Nanobody variants against a cupin domain-containing protein

Target sequence: MSIETSRPVQQRTVETVSARAVTDEGAAQIQIREVFTGKDGAPTFAMRRFDVAPGGHTPFHVHAWEHEVYILDGEGELRLEDGVRPFKKGDALMVPAGVRHQFAGTQRGSLQFLCMIPVQENC

Starting nanobody, numbered sequentially along the chain: QVQLQESGGGLVQPGGSLRLSCAASGRTIRGIIASWFRQAPGKEREFVAVAYPRGGRTFYADSVQGRFTVSRDDAKNTVYLQMNSLKPEDTAVYYCAIPEDDNLVLGPQYWGQGTQVTVSA

Co-folded model of the target and the binder:
């Protein structure tokens, strides 16, 4: 008899997930909630919620994994090396690995989005 | 302590080939993203290729698509970059990288010391 196969359904109300300030160089006025990640047993992608206060933004950076993003509320712009792409509530964006990018809110409004990235195995 | 050691760089004529290796220690690369970047003099470090941990998936910068092939040998804890049809524009220091953050929250990566590739007639 094996008991190692139980995989319970997990459910969270996102507002109960701890928010942490993103303090890395180049970030401003942005918080992350790790909704489900590999530490929770997610096998394929991690789901994160970002909250951006007015004037806030992610770093303008490049890395070797993609983002899939859905804008939950607010508006802003995706800044790229070769231009700027405005977005608003209901938009979805896919940023491939290796594309330098920054998500920025507006100076006056807040921005909320979901961001999915690949999961790495827990060690 | 995580360390990455690149090797295989050198001087090569246009149209030639090189194979780069990146040996990791202090952390297994099994199950994590491994990648190559490069930096030419006076330019920012730019993405070259990524080897995903599952399904043999890879992704390449447009400038190297079709000429470079990234691969991984998880048992040897090593990432490779096969570079064919080299051009003078490929001259750079090549770095391998793996993510610092298990959850990929931001972009921090461990970097190797780099290996020089020079393509000139």
């Amino acid at each position: 008899m094996s008991i190692e196969t139980s995989r319970p359904v997990q459910q969270r109300t996102v507002e109960t997930v701890s928010a942490r300030a993103v303090t890395d160089e180049g970030a401003a006025q942005i918080q992350i909630r790790e909704v489900f990640t590999g530490k929770d047993g997610a096998p394929t992608f991690a789901m994160r919620r970002f909250d951006v206060a007015p004037g806030g933004h992610t770093p303008f950076h490049v890395h070797a994994w993609e983002h899939e993003v859905y804008i939950l509320d607010g508006e802003g712009e995706l800044r790229l090396e070769d231009g700027v792409r405005p977005f608003k509530k209901g938009d979805a964006l896919m940023v491939p690995a290796g594309v330098r990018h920054q998500f920025a809110g507006t100076q006056r409004g807040s921005l909320q989005f979901l961001c999915m990235i690949p999961v790495q195995e827990n060690c | 302590q995580v360390q990455l050691q690149e090797s295989g760089g050198g001087l090569v004529q246009p149209g030639g080939s090189l194979r780069l290796s990146c040996a990791a220690s202090g952390r297994t690369i099994r199950g994590i993203i491994a990648s190559w970047f490069r930096q030419a003099p006076g330019k920012e470090r730019e993405f070259v290729a990524v080897a995903y941990p599952r399904g043999g998936r890879t992704f390449y910068a447009d400038s190297v698509q079709g000429r470079f092939t990234v691969s991984r040998d998880d048992a040897k804890n090593t990432v490779y970059l096969q570079m064919n049809s080299l051009k003078p524009e490929d001259t750079a220091v090549y770095y391998c990288a793996i993510p610092e953050d298990d959850n990929l929250v931001l972009g921090p990566q461990y970097w190797g010391q780099g290996t020089q590739v020079t393509v000139s007639a």

All structures and binding effects here were computed, not measured, and may be mistaken.

The first variant changed Val50 to Ile in the nanobody's CDR2 and ranked far worse than the starting design. Val50 had rested against target Ala64, and with Ile the complex could not be modelled reliably. Ile adds only a methylene group, so the fit here may have been too close for extra bulk. The starting design remained the template.

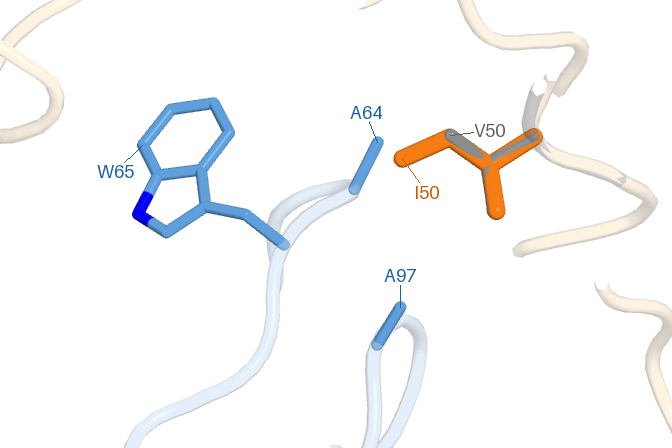
Val50 to Ile laid onto the earlier pose, with the old side chain gray, the new one orange and target Ala64, Trp65 and Ala97 blue. In every panel, a dashed line is a polar contact in that particular model; only those that persist from model to model count as bonds in the text.

Ile32 to Arg in CDR1 was paired with Leu106 to Ala in CDR3, and predicted affinity rose. Arg32 lay against target Gln120, as Ile had. Leu106 had touched target Val22, Asp24 and Pro59, whereas Ala only grazed target Asp24 and Trp65. Elsewhere, binder Phe37 gained contact with target Ala64, and binder Val105 with target Glu34. The leucine's contacts seemed dispensable, but neither mutation could be credited alone. Both entered the template.

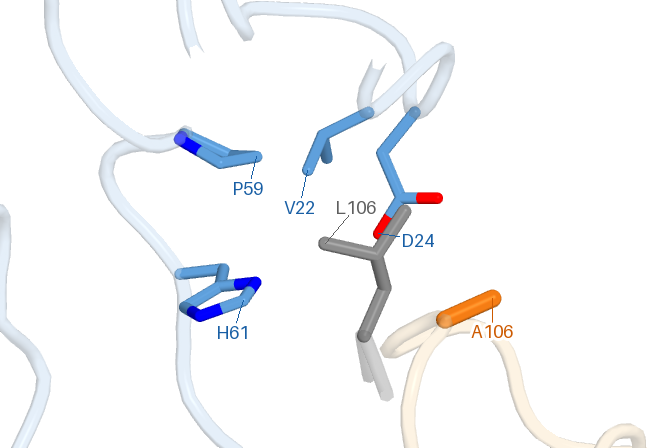
Leu106 to Ala, with target Val22, Asp24, Pro59 and His61.

With Leu104 to Ile in CDR3, the nanobody was predicted to bind much more weakly. Leu104 had nestled among target Trp65, Ile117, Pro118 and Gln120, and the variant had no dependable binding mode. The two side chains are equal in size, but Ile branches nearer the backbone, which suggested that this largely hydrophobic patch was sensitive to shape. Leu stayed.

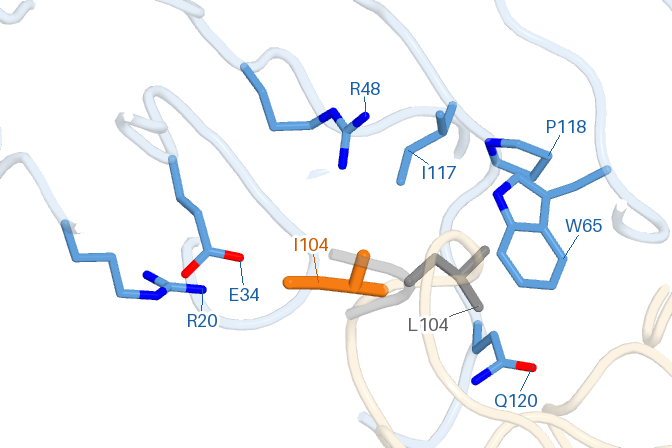
Leu104 to Ile laid onto the earlier pose, near target Trp65, Ile117, Pro118 and Gln120.

Phe59 to Gln in CDR2, together with Asn103 to Arg in CDR3, ranked far worse. Phe59 had covered target Pro96 and Ala97, while Asn103 sat loosely by target Glu34, Thr37, Lys39, Arg48 and Ile117. The variant's placement was uncertain. Gln may have been a poor cover for a nonpolar surface, or Arg may have been crowded or repelled by the target's basic residues. Both were dropped.

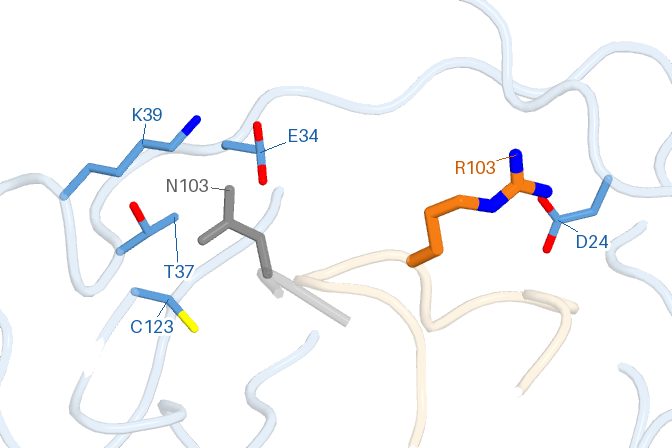
Asn103 to Arg laid onto the earlier pose, near target Glu34, Thr37 and Lys39.

Changing Tyr52 to Asn in CDR2 made predicted affinity fall steeply. The tyrosine had hydrogen-bonded to target Glu66 and leaned on target Pro118, and no convincing complex formed without it. Asn can also donate a hydrogen bond, but it probably lacked the reach and the ring surface to replace Tyr. The template was unchanged.

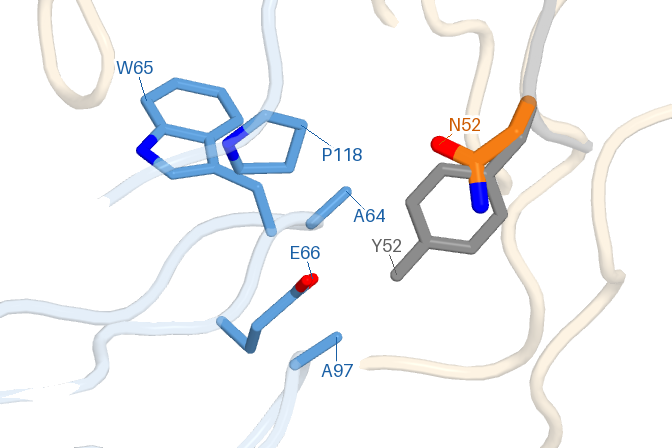
Tyr52 to Asn laid onto the earlier pose, near target Trp65, Glu66 and Pro118.

The next variant combined Tyr52 to Ile with Asp101 to Ser in CDR3, and it ranked far below the template. Its position on the target was unresolved. Ile had no group able to take over the hydrogen bond to target Glu66, while Asp101 had only brushed target Gln120. That made position 52 the likelier cause, although the pair did not separate the effects. Neither was kept.

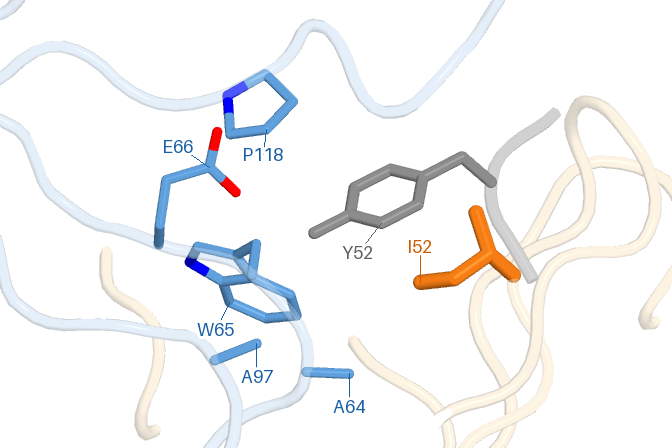
Tyr52 to Ile, with target Trp65, Glu66 and Pro118.

Arg32 to Val with Tyr52 to Trp was predicted to bind far more weakly. Arg32 had lain along target Gln120 and Tyr52 had reached target Glu66, but the variant could not be placed with confidence. Trp is aromatic too, yet it is wider and carries its hydrogen-bond donor in a different place. The shorter Val may also have contributed, and both mutations were discarded.

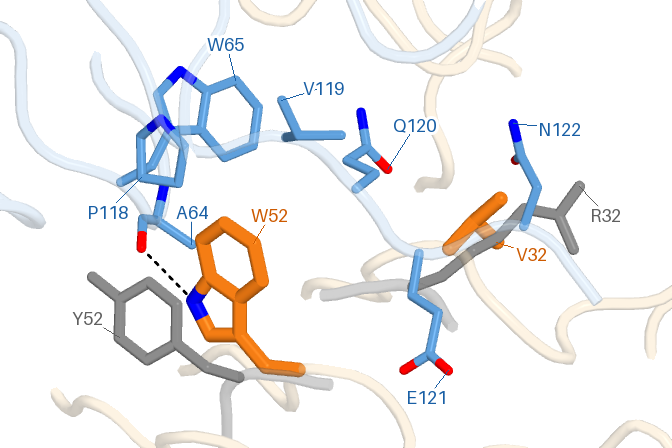
Tyr52 to Trp and Arg32 to Val, with target Trp65, Pro118, Gln120 and Glu121.

For Val105 to Asn in CDR3, predicted affinity rose. Val had touched target Ile32 and Glu34. Asn kept the contact with target Ile32 and formed hydrogen bonds to target Glu34 and Arg48. An amide both donates and accepts, which plausibly suited this pair of opposite charges better than a hydrocarbon did. The gain came even though binder Leu104 lost contact with target Ile117 and binder Gly107 lost a backbone hydrogen bond to target Asp24. Asn105 joined the template.

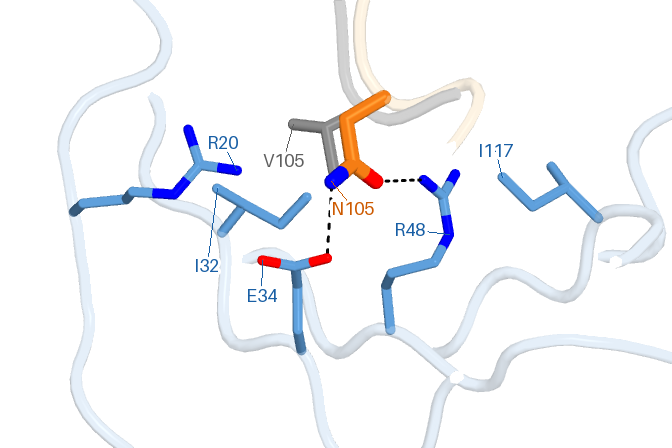
Val105 to Asn, with target Ile32, Glu34 and Arg48.

Asn105 to Ser then ranked worse. Ser held the hydrogen bond to target Glu34 but no longer engaged target Arg48 or Ile32, presumably because it was too short. Binder Arg54 also lost its hydrogen bond to the backbone of target Pro43. New framework contacts, from Phe37 to target Val62 and from the Arg45 backbone to target Arg100, did not appear to compensate. Asn was retained.

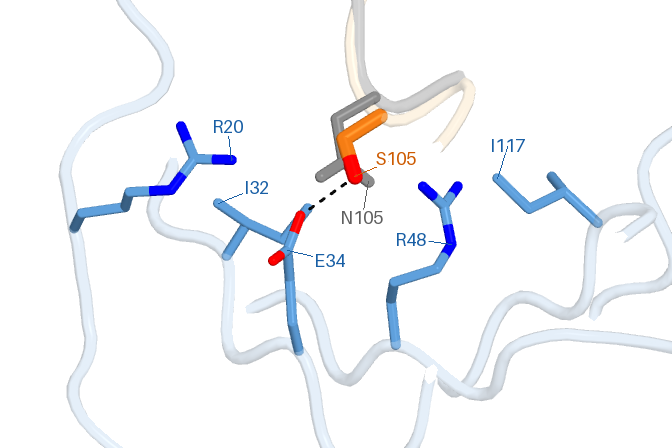
Asn105 to Ser, with target Ile32, Glu34 and Arg48.

A variant carrying Gln109 to His in CDR3 was predicted to bind more tightly. Gln had only skimmed the target loop of His63, Ala64 and Trp65. His settled against target His63 and Trp65 and hydrogen-bonded to the backbone of target Ala64. A flat ring with polar nitrogens seemed to suit this spot, where aromatic side chains flank an accessible backbone. This variant became the template.

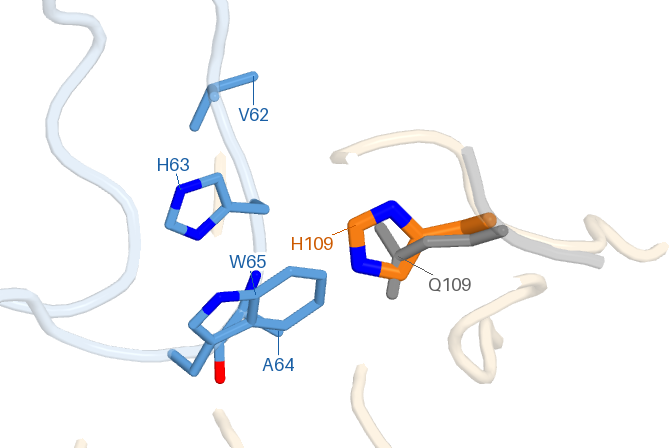
Gln109 to His, with target Val62, His63, Ala64 and Trp65.

Tyr52 to Val ranked far worse. The hydrogen bond to target Glu66 was impossible with Val, and the modelling gave no trustworthy complex. Every variant that replaced this tyrosine had fared badly, whether the substitute was polar, aliphatic or aromatic, pointing to a need for a hydroxyl held at the right distance by a ring. Tyr stayed.

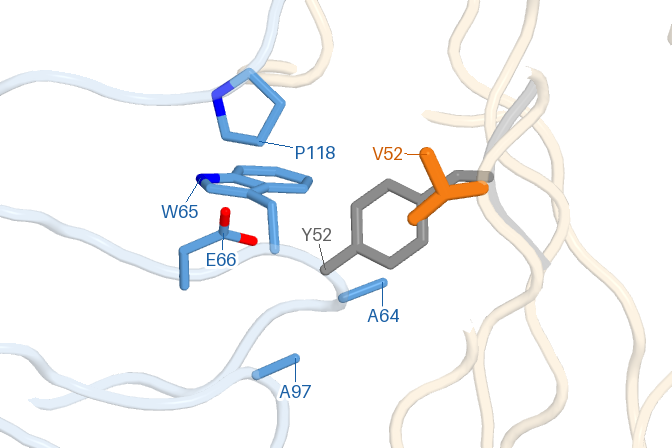
Tyr52 to Val, with target Trp65, Glu66 and Pro118.

When Leu104 to Gly and His109 to Thr were made together, predicted affinity fell sharply. Leu104 had touched target Trp65, Pro118 and Gln120, and His109 had held the target loop from His63 to Trp65. Neither replacement kept a consistent contact. Binder Asn105 also let go of target Ile32 and Glu34, and the backbone of binder Asp102 lost its hydrogen bond to target Gln120. Binder Ile33 and Pro99 picked up contacts with target Gln120, and binder Asn103 bonded to target Glu34. Removing both side chains from around target Trp65 apparently rearranged the interface, though their shares of the loss were unknown. Neither mutation was carried forward.

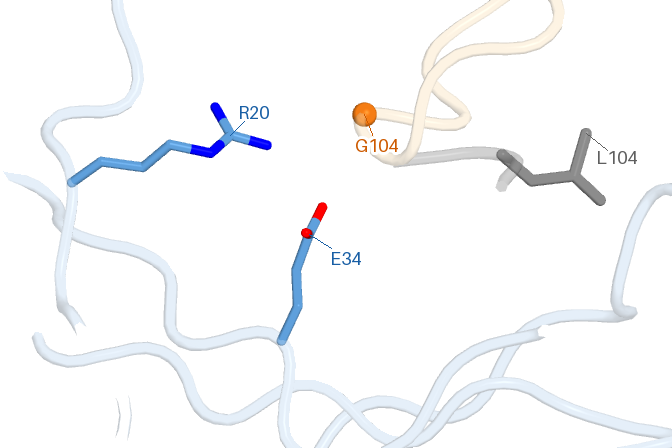
Leu104 to Gly, with the old binder laid onto the new pose and target Arg20 and Glu34 drawn.

Ser35 to Lys in CDR1 was predicted to weaken binding greatly. Ser35 had been just within reach of target Ala64, and the Lys variant found no reliable placement. A long, charged side chain probably had neither room nor an acidic partner there. The template kept Ser.

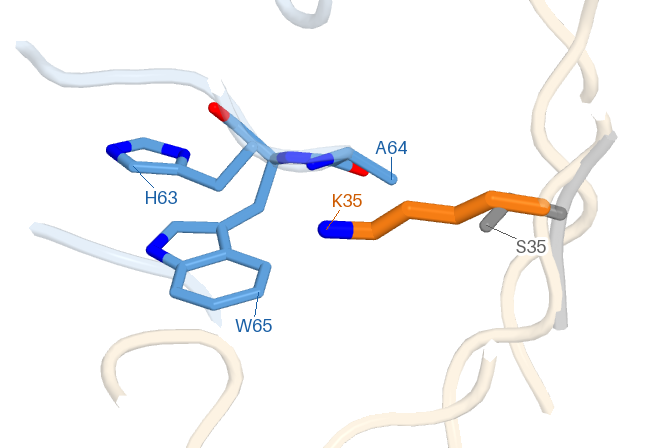
Ser35 to Lys laid onto the earlier pose, near target His63, Ala64 and Trp65.

Ala106 to Ile, combined with His109 to Gln, ranked far worse. Ala106 had been in light contact with target Asp24 and Trp65, and His109 had supplied ring contacts and the hydrogen bond to target Ala64. The variant's binding mode was uncertain. Returning to Gln undid an earlier gain, but Gln had been tolerated before, so a branched hydrophobic residue beside target Asp24 may have added to the loss. Both were set aside.

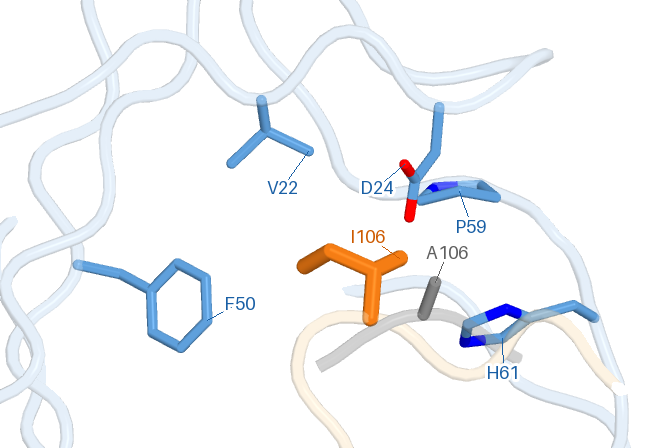
Ala106 to Ile, with target Val22, Asp24, Pro59 and His61.

With Asn103 to Trp, predicted affinity dropped a long way. Asn103 had only slight contact with target Glu34, Lys39 and Ile117, and the Trp variant could not be placed securely. Those light contacts did not explain so large a loss. As the variant containing Arg103 had also fared badly, bulk may have disturbed the fit or the shape of CDR3. Asn remained.

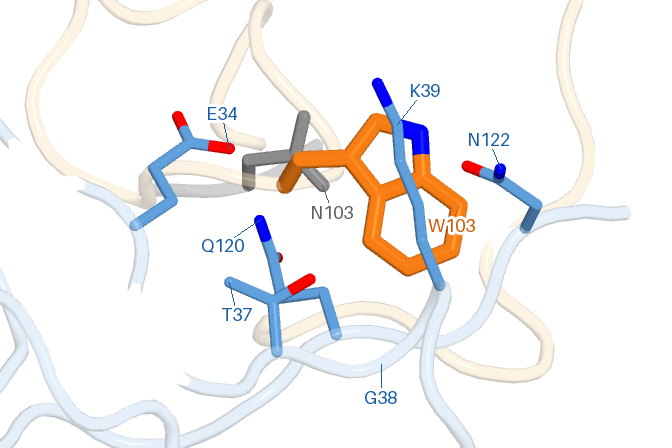
Asn103 to Trp, with target Glu34, Thr37, Lys39 and Gln120.

Ala106 to Arg ranked better. Where Ala had just grazed target Asp24 and Trp65, Arg lay against target Asp24 and formed a salt bridge with it. Leu, Ala and Ile could not pair with that carboxylate, so charge seemed to matter more here than size alone. Arg106 was taken into the template.

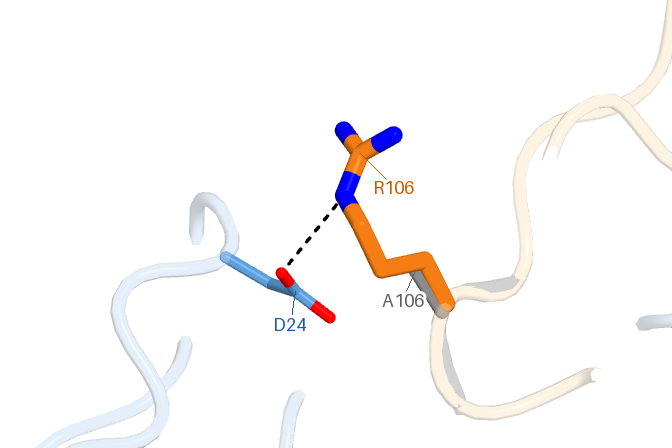
Ala106 to Arg, with target Asp24.

Asp101 to Ser, this time alone, was predicted to bind more weakly. Asp101 had made little contact with target Gln120. The backbone of Ser101 hydrogen-bonded to that residue, and binder Asn103 gained a hydrogen bond to target Glu34, so the contacts did not account for the decline. Asp may have helped to hold CDR3 in shape. The template kept it.

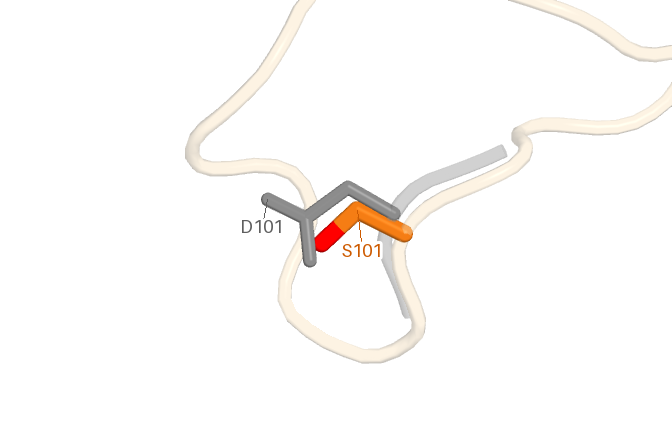
Asp101 to Ser, with no target residue close enough to be drawn.

The best design overall was the template carrying Ile32 to Arg, Val105 to Asn, Leu106 to Arg (by way of Ala) and Gln109 to His. It ranked far better than the starting nanobody, and its interface was predicted with confidence.

Final sequence: QVQLQESGGGLVQPGGSLRLSCAASGRTIRGRIASWFRQAPGKEREFVAVAYPRGGRTFYADSVQGRFTVSRDDAKNTVYLQMNSLKPEDTAVYYCAIPEDDNLNRGPHYWGQGTQVTVSA

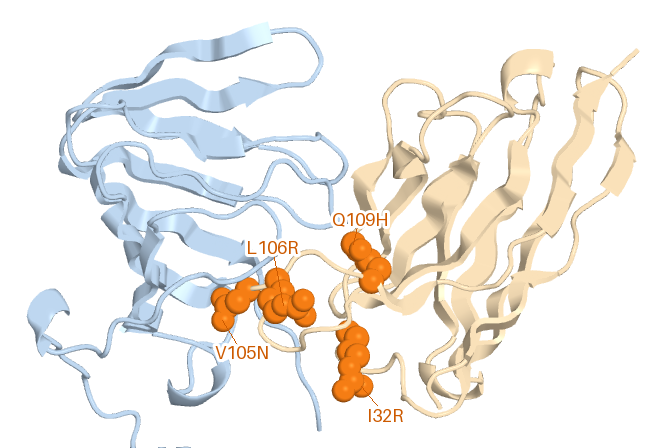
The whole final complex, with the target pale blue, the nanobody pale orange and the side chains that differ from the start as orange spheres.

The predictions favored a closely fitted, mostly nonpolar center. Binder Ile33, Pro99 and Leu104 surrounded target Trp65, and binder Phe37, Phe47, Val50 and Phe59 covered the surface formed by target Ala64 and Pro96 to Gly98. Leu was preferred at binder position 104, Val at 50 and the small Ser at 35. Binder Gly31, Ile33 and Asp102 added backbone hydrogen bonds to target Gln120 and Glu121, while binder Glu44 and Arg54 formed salt bridges with target Arg100 and Glu121, respectively. Of these residues, only positions 35, 50 and 104 were varied alone.

Around that center, the predictions favored polar side chains matched to particular partners: binder Tyr52 for target Glu66, Asn105 for target Glu34 and Arg48, Arg106 for target Asp24, and His109 for target His63 and the Ala64 backbone. Binder Arg32 lay beside target Gln120, but its own benefit was never isolated. The predictions argued against replacing binder Tyr52, reshaping Leu104, shortening Asn105 or adding bulk at positions 35, 50 and 103. They also favored keeping binder Asp101, a reminder that a residue with little target contact was not necessarily free to change.